Mutations of a minibinder against a catechol 2,3-dioxygenase-like enzyme

The target was a catechol 2,3-dioxygenase-like lactoylglutathione lyase family enzyme.

Target sequence: MSARFQLVIDCADPARQTAFWAAALGYVREPAPAGHATWKAYYRSLGVPEEELEEMADDDADSIVDPDGAGPRIWFQPVPETKAVKNRLHLDIKVADRTAALQTRREQVDTEVERLTALGATVVRVPEEPAIDHYAVTLHDPEGNEFCVG

Starting binder sequence: FDVEEALRKIREAVENDDPYGLAFYVLSQGDEVLDVLKLHAAEAANVGDEEMKKRYWKIFYQAVRIIQFFQ

All structures and binding effects described here, however plausible, were computed rather than measured.

Design 1. The starting binder, which served as the first baseline, was mutated from glutamate 50 to aspartate. This helix 4 glutamate had no stable contact with the target. What the mutation produced was essentially unaltered predicted binding. Aspartate also found no partner, which probably explained the result, although binder Asp17 lost its contact with target Pro80. The mutation was not kept.

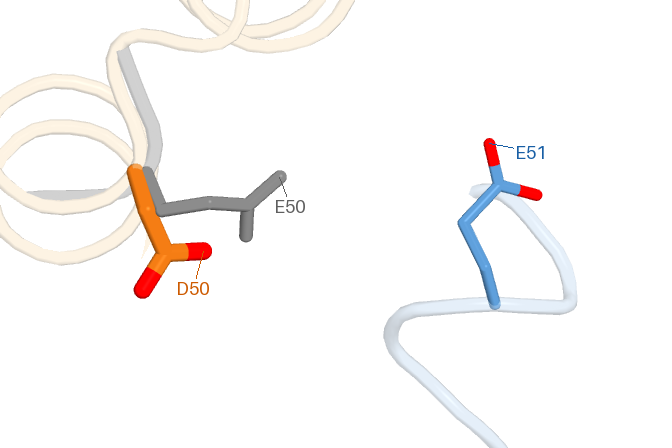
Binder glutamate 50 (gray) to aspartate (orange), with target Glu51 in blue. In every panel, a dashed line is a polar contact in that particular model; only those that persist from model to model count as bonds in the text.

Design 2. In helix 4, lysine 58 to serine replaced a side chain that rested against target Pro78. Placed in the baseline, the mutation seemed favorable to predicted binding and was kept. Serine only grazed Pro78, while binder Gln62 exchanged a hydrogen bond to that proline's backbone for packing against it. The smaller residue may have let the helix settle more comfortably.

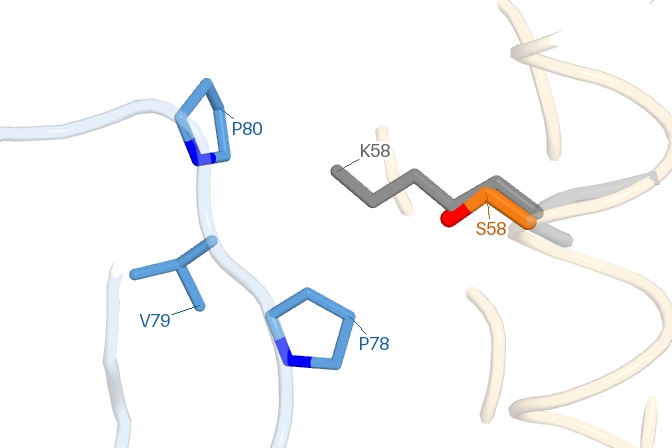
Lysine 58 to serine, with target Pro78, Val79 and Pro80.

Design 3. Arginine 65 to serine was tested in helix 4. The arginine formed salt bridges with target Glu30 and Asp62, hydrogen-bonded to Ser63 and touched Trp39 and Trp75, but lay near the like-charged Arg73. Predicted affinity was maintained, and the baseline stood. Serine hydrogen-bonded to target Arg73 and Trp75, perhaps offsetting the lost salt bridges.

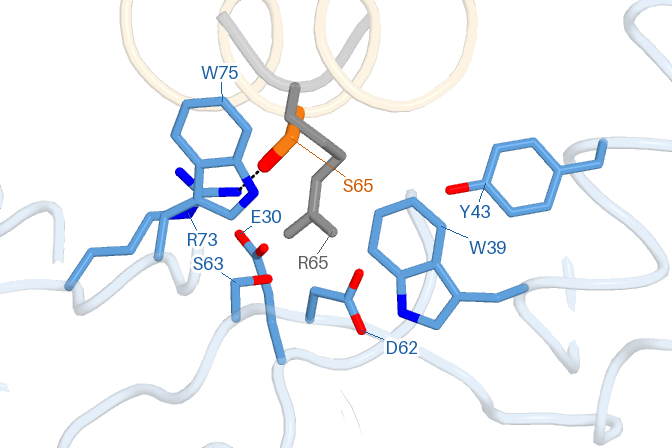
Arginine 65 to serine, with target Glu30, Asp62, Arg73 and Trp75.

Design 4. Glutamine 62 to alanine shortened a helix 4 residue that touched target Trp75 and Pro78 and hydrogen-bonded to Gln77. The mutation appeared to have no effect on predicted binding and was not retained. Alanine kept only the Trp75 contact, and the contacts did not explain why the losses were tolerated.

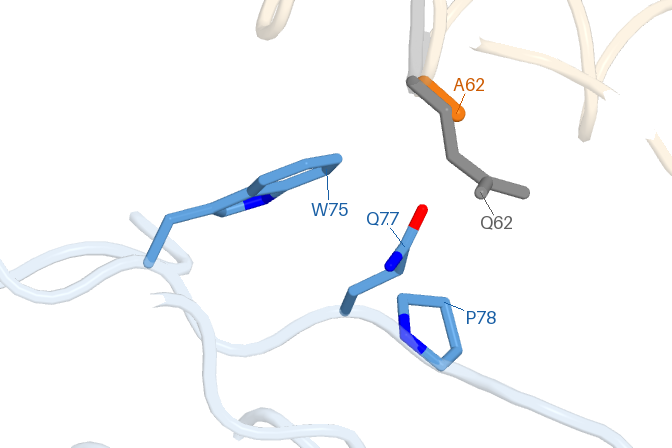
Glutamine 62 to alanine, with target Trp75, Gln77 and Pro78.

Design 5. Leucine 34 to glutamate altered a helix 3 position with no consistent target contact. What it produced was tighter predicted binding, and it joined Ser58 in the baseline. Glutamate hydrogen-bonded to target Tyr42 and lay against Leu46. Binder Leu37 and Lys38 also gained packing against Leu46, and binder Tyr20 met target Trp75, though a few other contacts lapsed. The benefit may have come from this broader repositioning.

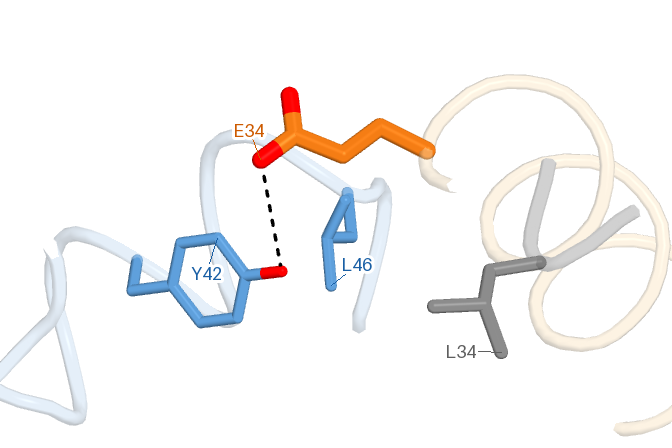
Leucine 34 to glutamate, with target Tyr42 and Leu46 and the old binder overlaid on the new pose.

Design 6. Histidine 40 to leucine changed another helix 3 residue without a lasting target partner. In the baseline, it seemed inconsequential for modelled binding and was set aside. Leucine likewise stayed clear of the target, and the loss of some packing by binder Glu34 and Phe60 carried no evident cost.

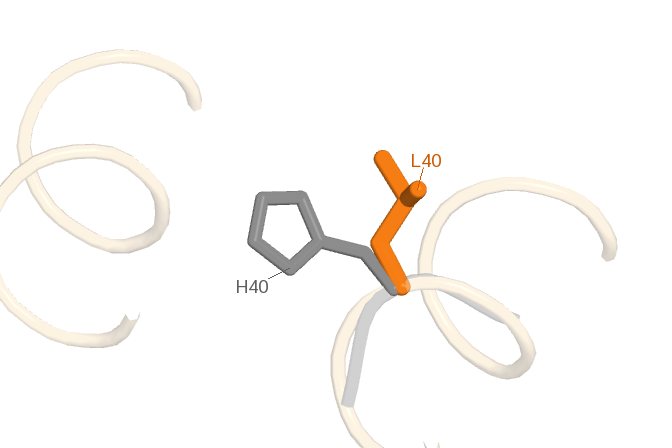
Histidine 40 to leucine, with no target residue near enough to draw.

Design 7. Lysine 38 to tryptophan was introduced where helix 3 leaned on target Leu46. Predicted affinity worsened greatly, and lysine was retained. Tryptophan still touched Leu46, but binder Glu34 and Leu37 no longer did, and binder Tyr20 left target Trp75. The bulky ring probably crowded its neighbors away.

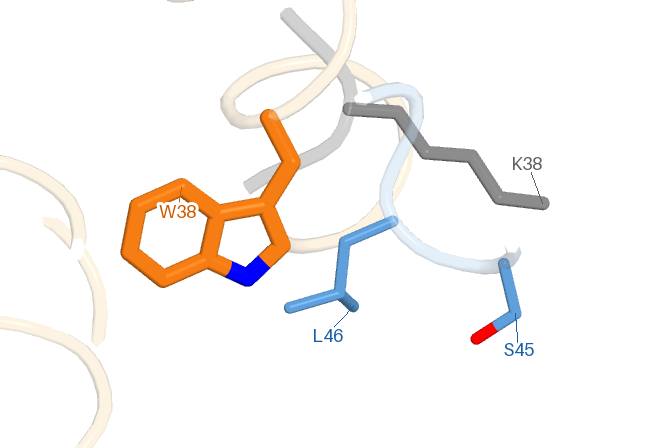
Lysine 38 to tryptophan, with target Ser45 and Leu46.

Design 8. Arginine 65 to serine was tested again, now with binder Glu34 present. Here the arginine formed a salt bridge with target Asp62, touched Ala61 and Trp75, and hydrogen-bonded to Tyr43 and, through its backbone, Arg73. The mutation appeared to improve predicted binding and entered the baseline. Serine kept the backbone bond and Trp75 packing, adding hydrogen bonds to Arg73 and Trp75. Similar bonds had brought no gain in design 3, so the benefit probably depended on the pose adopted with Glu34.

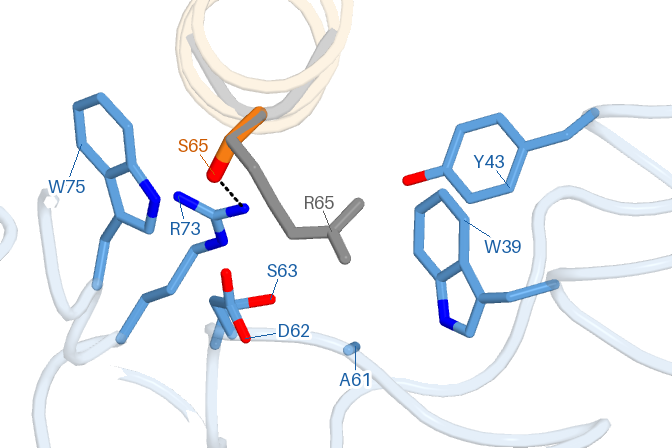
Arginine 65 to serine, with target Tyr43, Asp62, Arg73 and Trp75.

Design 9. Glutamine 62 to methionine removed the amide that bonded to target Gln77 beside Trp75 and Pro78. What resulted was far weaker predicted binding, and the mutation was dropped. The binder could not be placed reliably on the target, so a need for the polar amide remained conjecture.

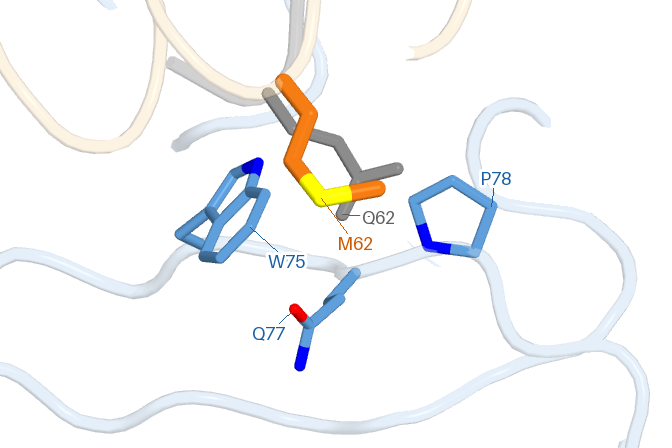
Glutamine 62 to methionine, with target Trp75, Gln77 and Pro78.

Design 10. Alanine 41 to serine added a hydroxyl where helix 3 lightly brushed target Leu46, Gly47 and Val48. It seemed inconsequential for predicted binding, and the baseline was unchanged. Serine hydrogen-bonded to the Leu46 backbone and contacted Gly47, perhaps only repaying the cost of removing water from the hydroxyl.

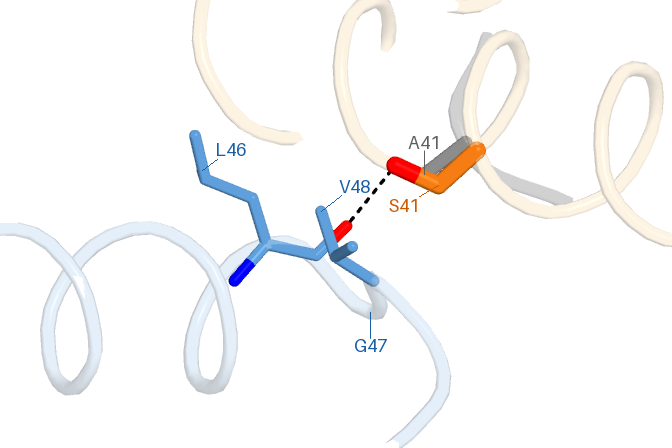
Alanine 41 to serine, with target Leu46, Gly47 and Val48.

Design 11. Tryptophan 57 to phenylalanine was tested where helix 4 covered target Val48, Pro49 and Glu52. Computed affinity was maintained, and tryptophan stayed. Phenylalanine reached the same residues, suggesting that a smaller aromatic ring sufficed for this patch.

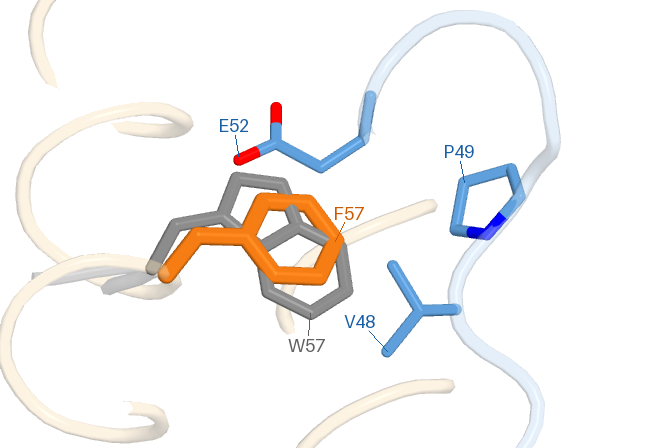
Tryptophan 57 to phenylalanine, with target Val48, Pro49 and Glu52.

Design 12. Glutamine 62 to tyrosine put an aromatic ring at the position facing target Trp75, Gln77 and Pro78. It appeared to impair predicted binding severely and was discarded. No dependable arrangement of the complex emerged, but the rigid ring may have fitted poorly in the space glutamine had occupied.

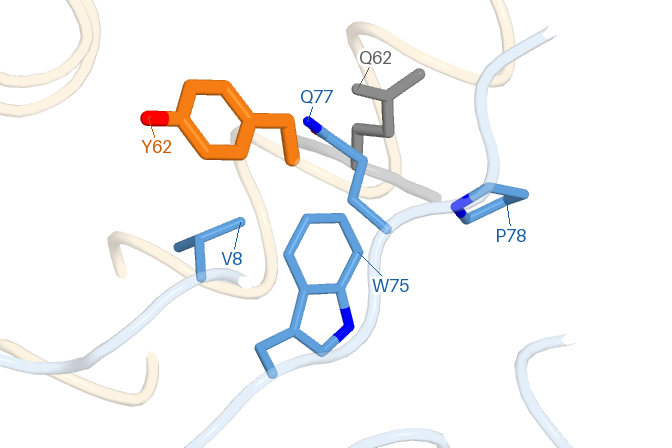
Glutamine 62 to tyrosine, with target Val8, Trp75, Gln77 and Pro78.

Design 13. Phenylalanine 69 to leucine replaced a ring near the end of helix 4 that lay against target Phe5, Gln6 and Arg73. What it produced was weaker predicted binding, so it was not kept. Leucine gained a backbone hydrogen bond to Gln6 but lost Phe5, and binder Ser65 lost a hydrogen bond to target Arg73. The aromatic ring's reach to Phe5 probably mattered.

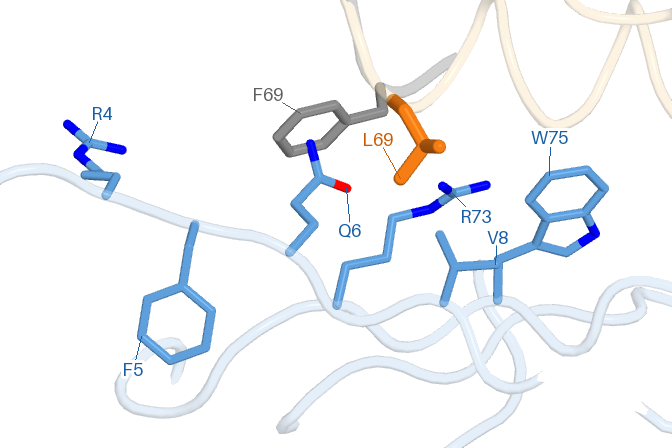
Phenylalanine 69 to leucine, with target Phe5, Gln6 and Arg73.

Design 14. Glutamine 62 to alanine was repeated, the glutamine still contacting target Trp75, Gln77 and Pro78. In a baseline now carrying Glu34 and Ser65, it seemed highly unfavorable to predicted binding and was rejected. Alanine again held only Trp75, but this time binder Leu37, Phe60 and Tyr61 also lost contacts with target Leu46, Tyr43 and Glu52, respectively. The interface had apparently grown more dependent on glutamine since design 4.

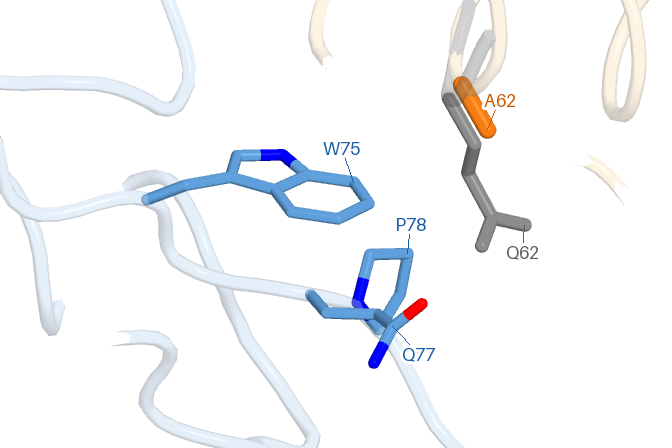
Glutamine 62 to alanine, with target Trp75, Gln77 and Pro78.

Design 15. Serine 65 to methionine removed the hydroxyl that bonded to target Arg73 and Trp75. Predicted affinity worsened, and serine was retained. Methionine packed against target Trp39 and Trp75 and preserved the backbone bond to Arg73, but nonpolar contact apparently could not replace the side-chain hydrogen bonds.

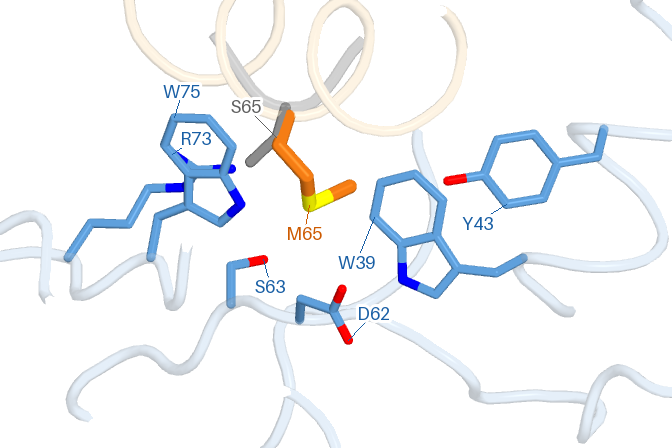
Serine 65 to methionine, with target Trp39, Arg73 and Trp75.

Design 16. Valine 64 to tryptophan enlarged a helix 4 residue in marginal contact with target Trp39, Tyr42 and Tyr43. It appeared to impair modelled binding greatly and was dropped. Tryptophan packed against target Pro33, Trp39 and Tyr42, while binder Gln68 lost its hold on Trp39. The site may have been too cramped for the ring.

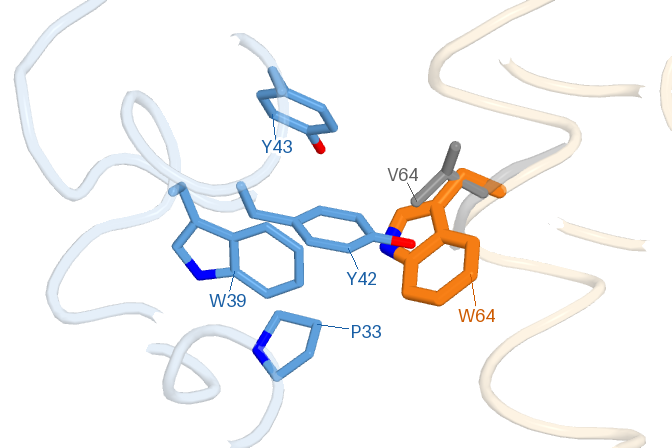
Valine 64 to tryptophan, with target Pro33, Trp39, Tyr42 and Tyr43.

Design 17. Tryptophan 57 to tyrosine changed the ring lying over target Val48, Pro49 and Glu52. What followed was essentially unaltered predicted binding, and the baseline stood. Tyrosine kept Pro49 and Glu52 but lost Val48, while binder Ala41 met target Gly47. Like phenylalanine, it probably supplied enough aromatic surface.

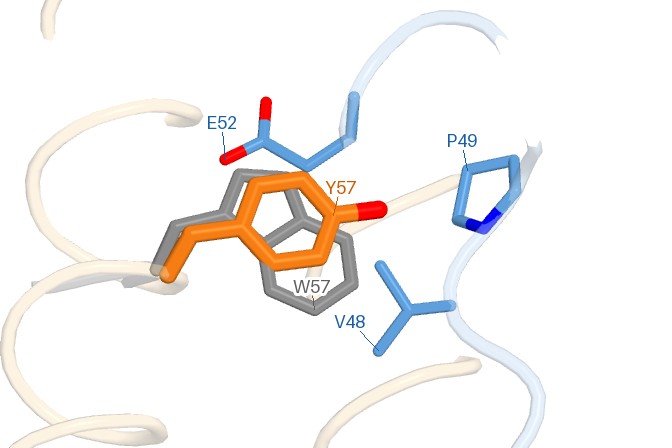
Tryptophan 57 to tyrosine, with target Val48, Pro49 and Glu52.

Design 18. Glutamate 34 to tryptophan replaced a residue that by now touched only target Leu46. In the baseline, it seemed strongly unfavorable to predicted binding and was not kept. Tryptophan contacted Leu46, but binder Leu37 and Lys38 lost it, and binder Tyr61 lost its bond to target Glu52. As at position 38, bulk probably disrupted the shared packing.

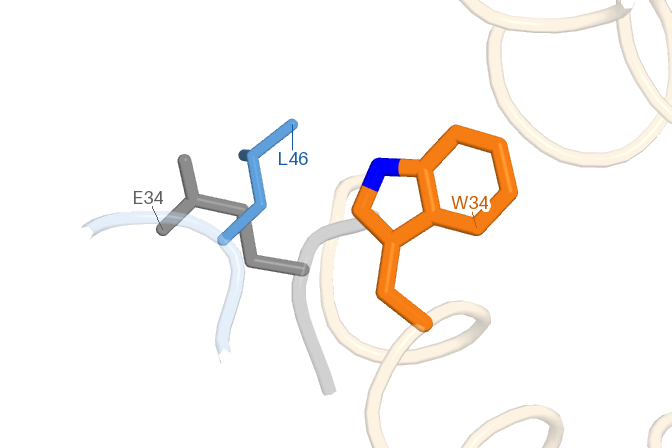
Glutamate 34 to tryptophan, with target Leu46 and the old binder overlaid on the new pose.

Design 19. Aspartate 2 to proline was tested in the binder's N-terminal loop, at a position with no persistent target contact. Predicted affinity was maintained, and the mutation was not adopted. Proline formed no lasting contact either, consistent with a site outside the interface.

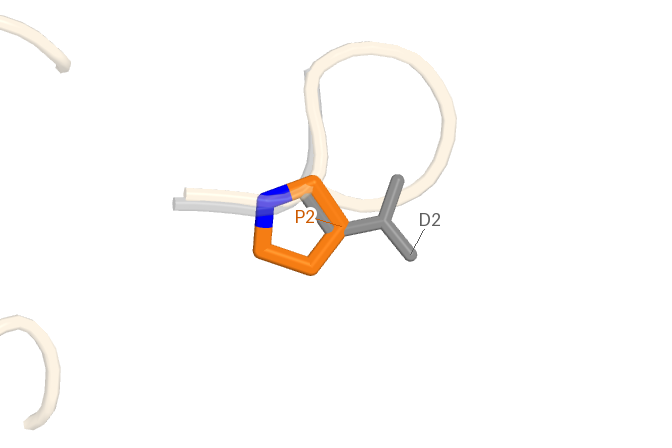
Aspartate 2 to proline, with no target residue near enough to draw.

The best binder overall was design 8, which combined lysine 58 to serine, leucine 34 to glutamate and arginine 65 to serine. It was predicted to bind far better than the starting binder, and its interface was modelled with confidence.

Final binder sequence: FDVEEALRKIREAVENDDPYGLAFYVLSQGDEVEDVLKLHAAEAANVGDEEMKKRYWSIFYQAVSIIQFFQ

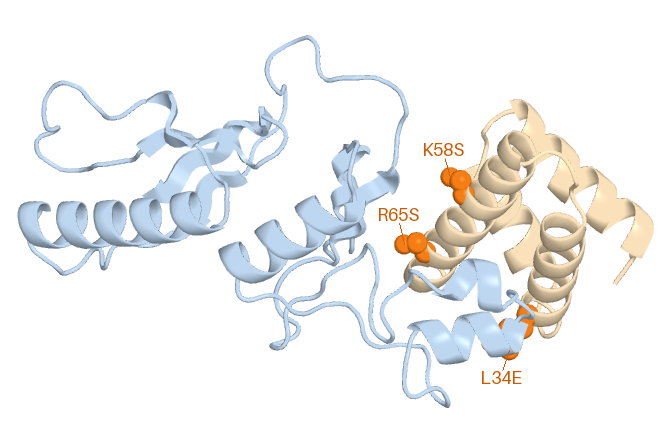
The final complex, with the target pale blue, the binder pale orange and the mutated side chains as orange spheres.

The predictions favored an interface carried by binder helix 4 and supported by helix 3. On helix 4, they preferred glutamine at 62 against target Trp75, Gln77 and Pro78, a small hydroxyl at 65 for target Arg73 and Trp75, and an aromatic ring at 69 reaching target Phe5. The preferences at 62 and 65 emerged only in baselines containing Glu34. Serine was favored over lysine at 58, while tryptophan, phenylalanine and tyrosine served about equally at 57. Binder Tyr20, Phe60, Tyr61, Ile66 and Gln68 added packing but were never varied.

On helix 3, the predictions favored binder Glu34, Leu37 and Lys38 sharing target Leu46. They disfavored tryptophan at binder positions 34, 38 and 64, methionine at 65, leucine at 69 and every tested replacement of Gln62 in the final binder. Additional contacts alone, as at positions 41 and 64, did not ensure tighter predicted binding.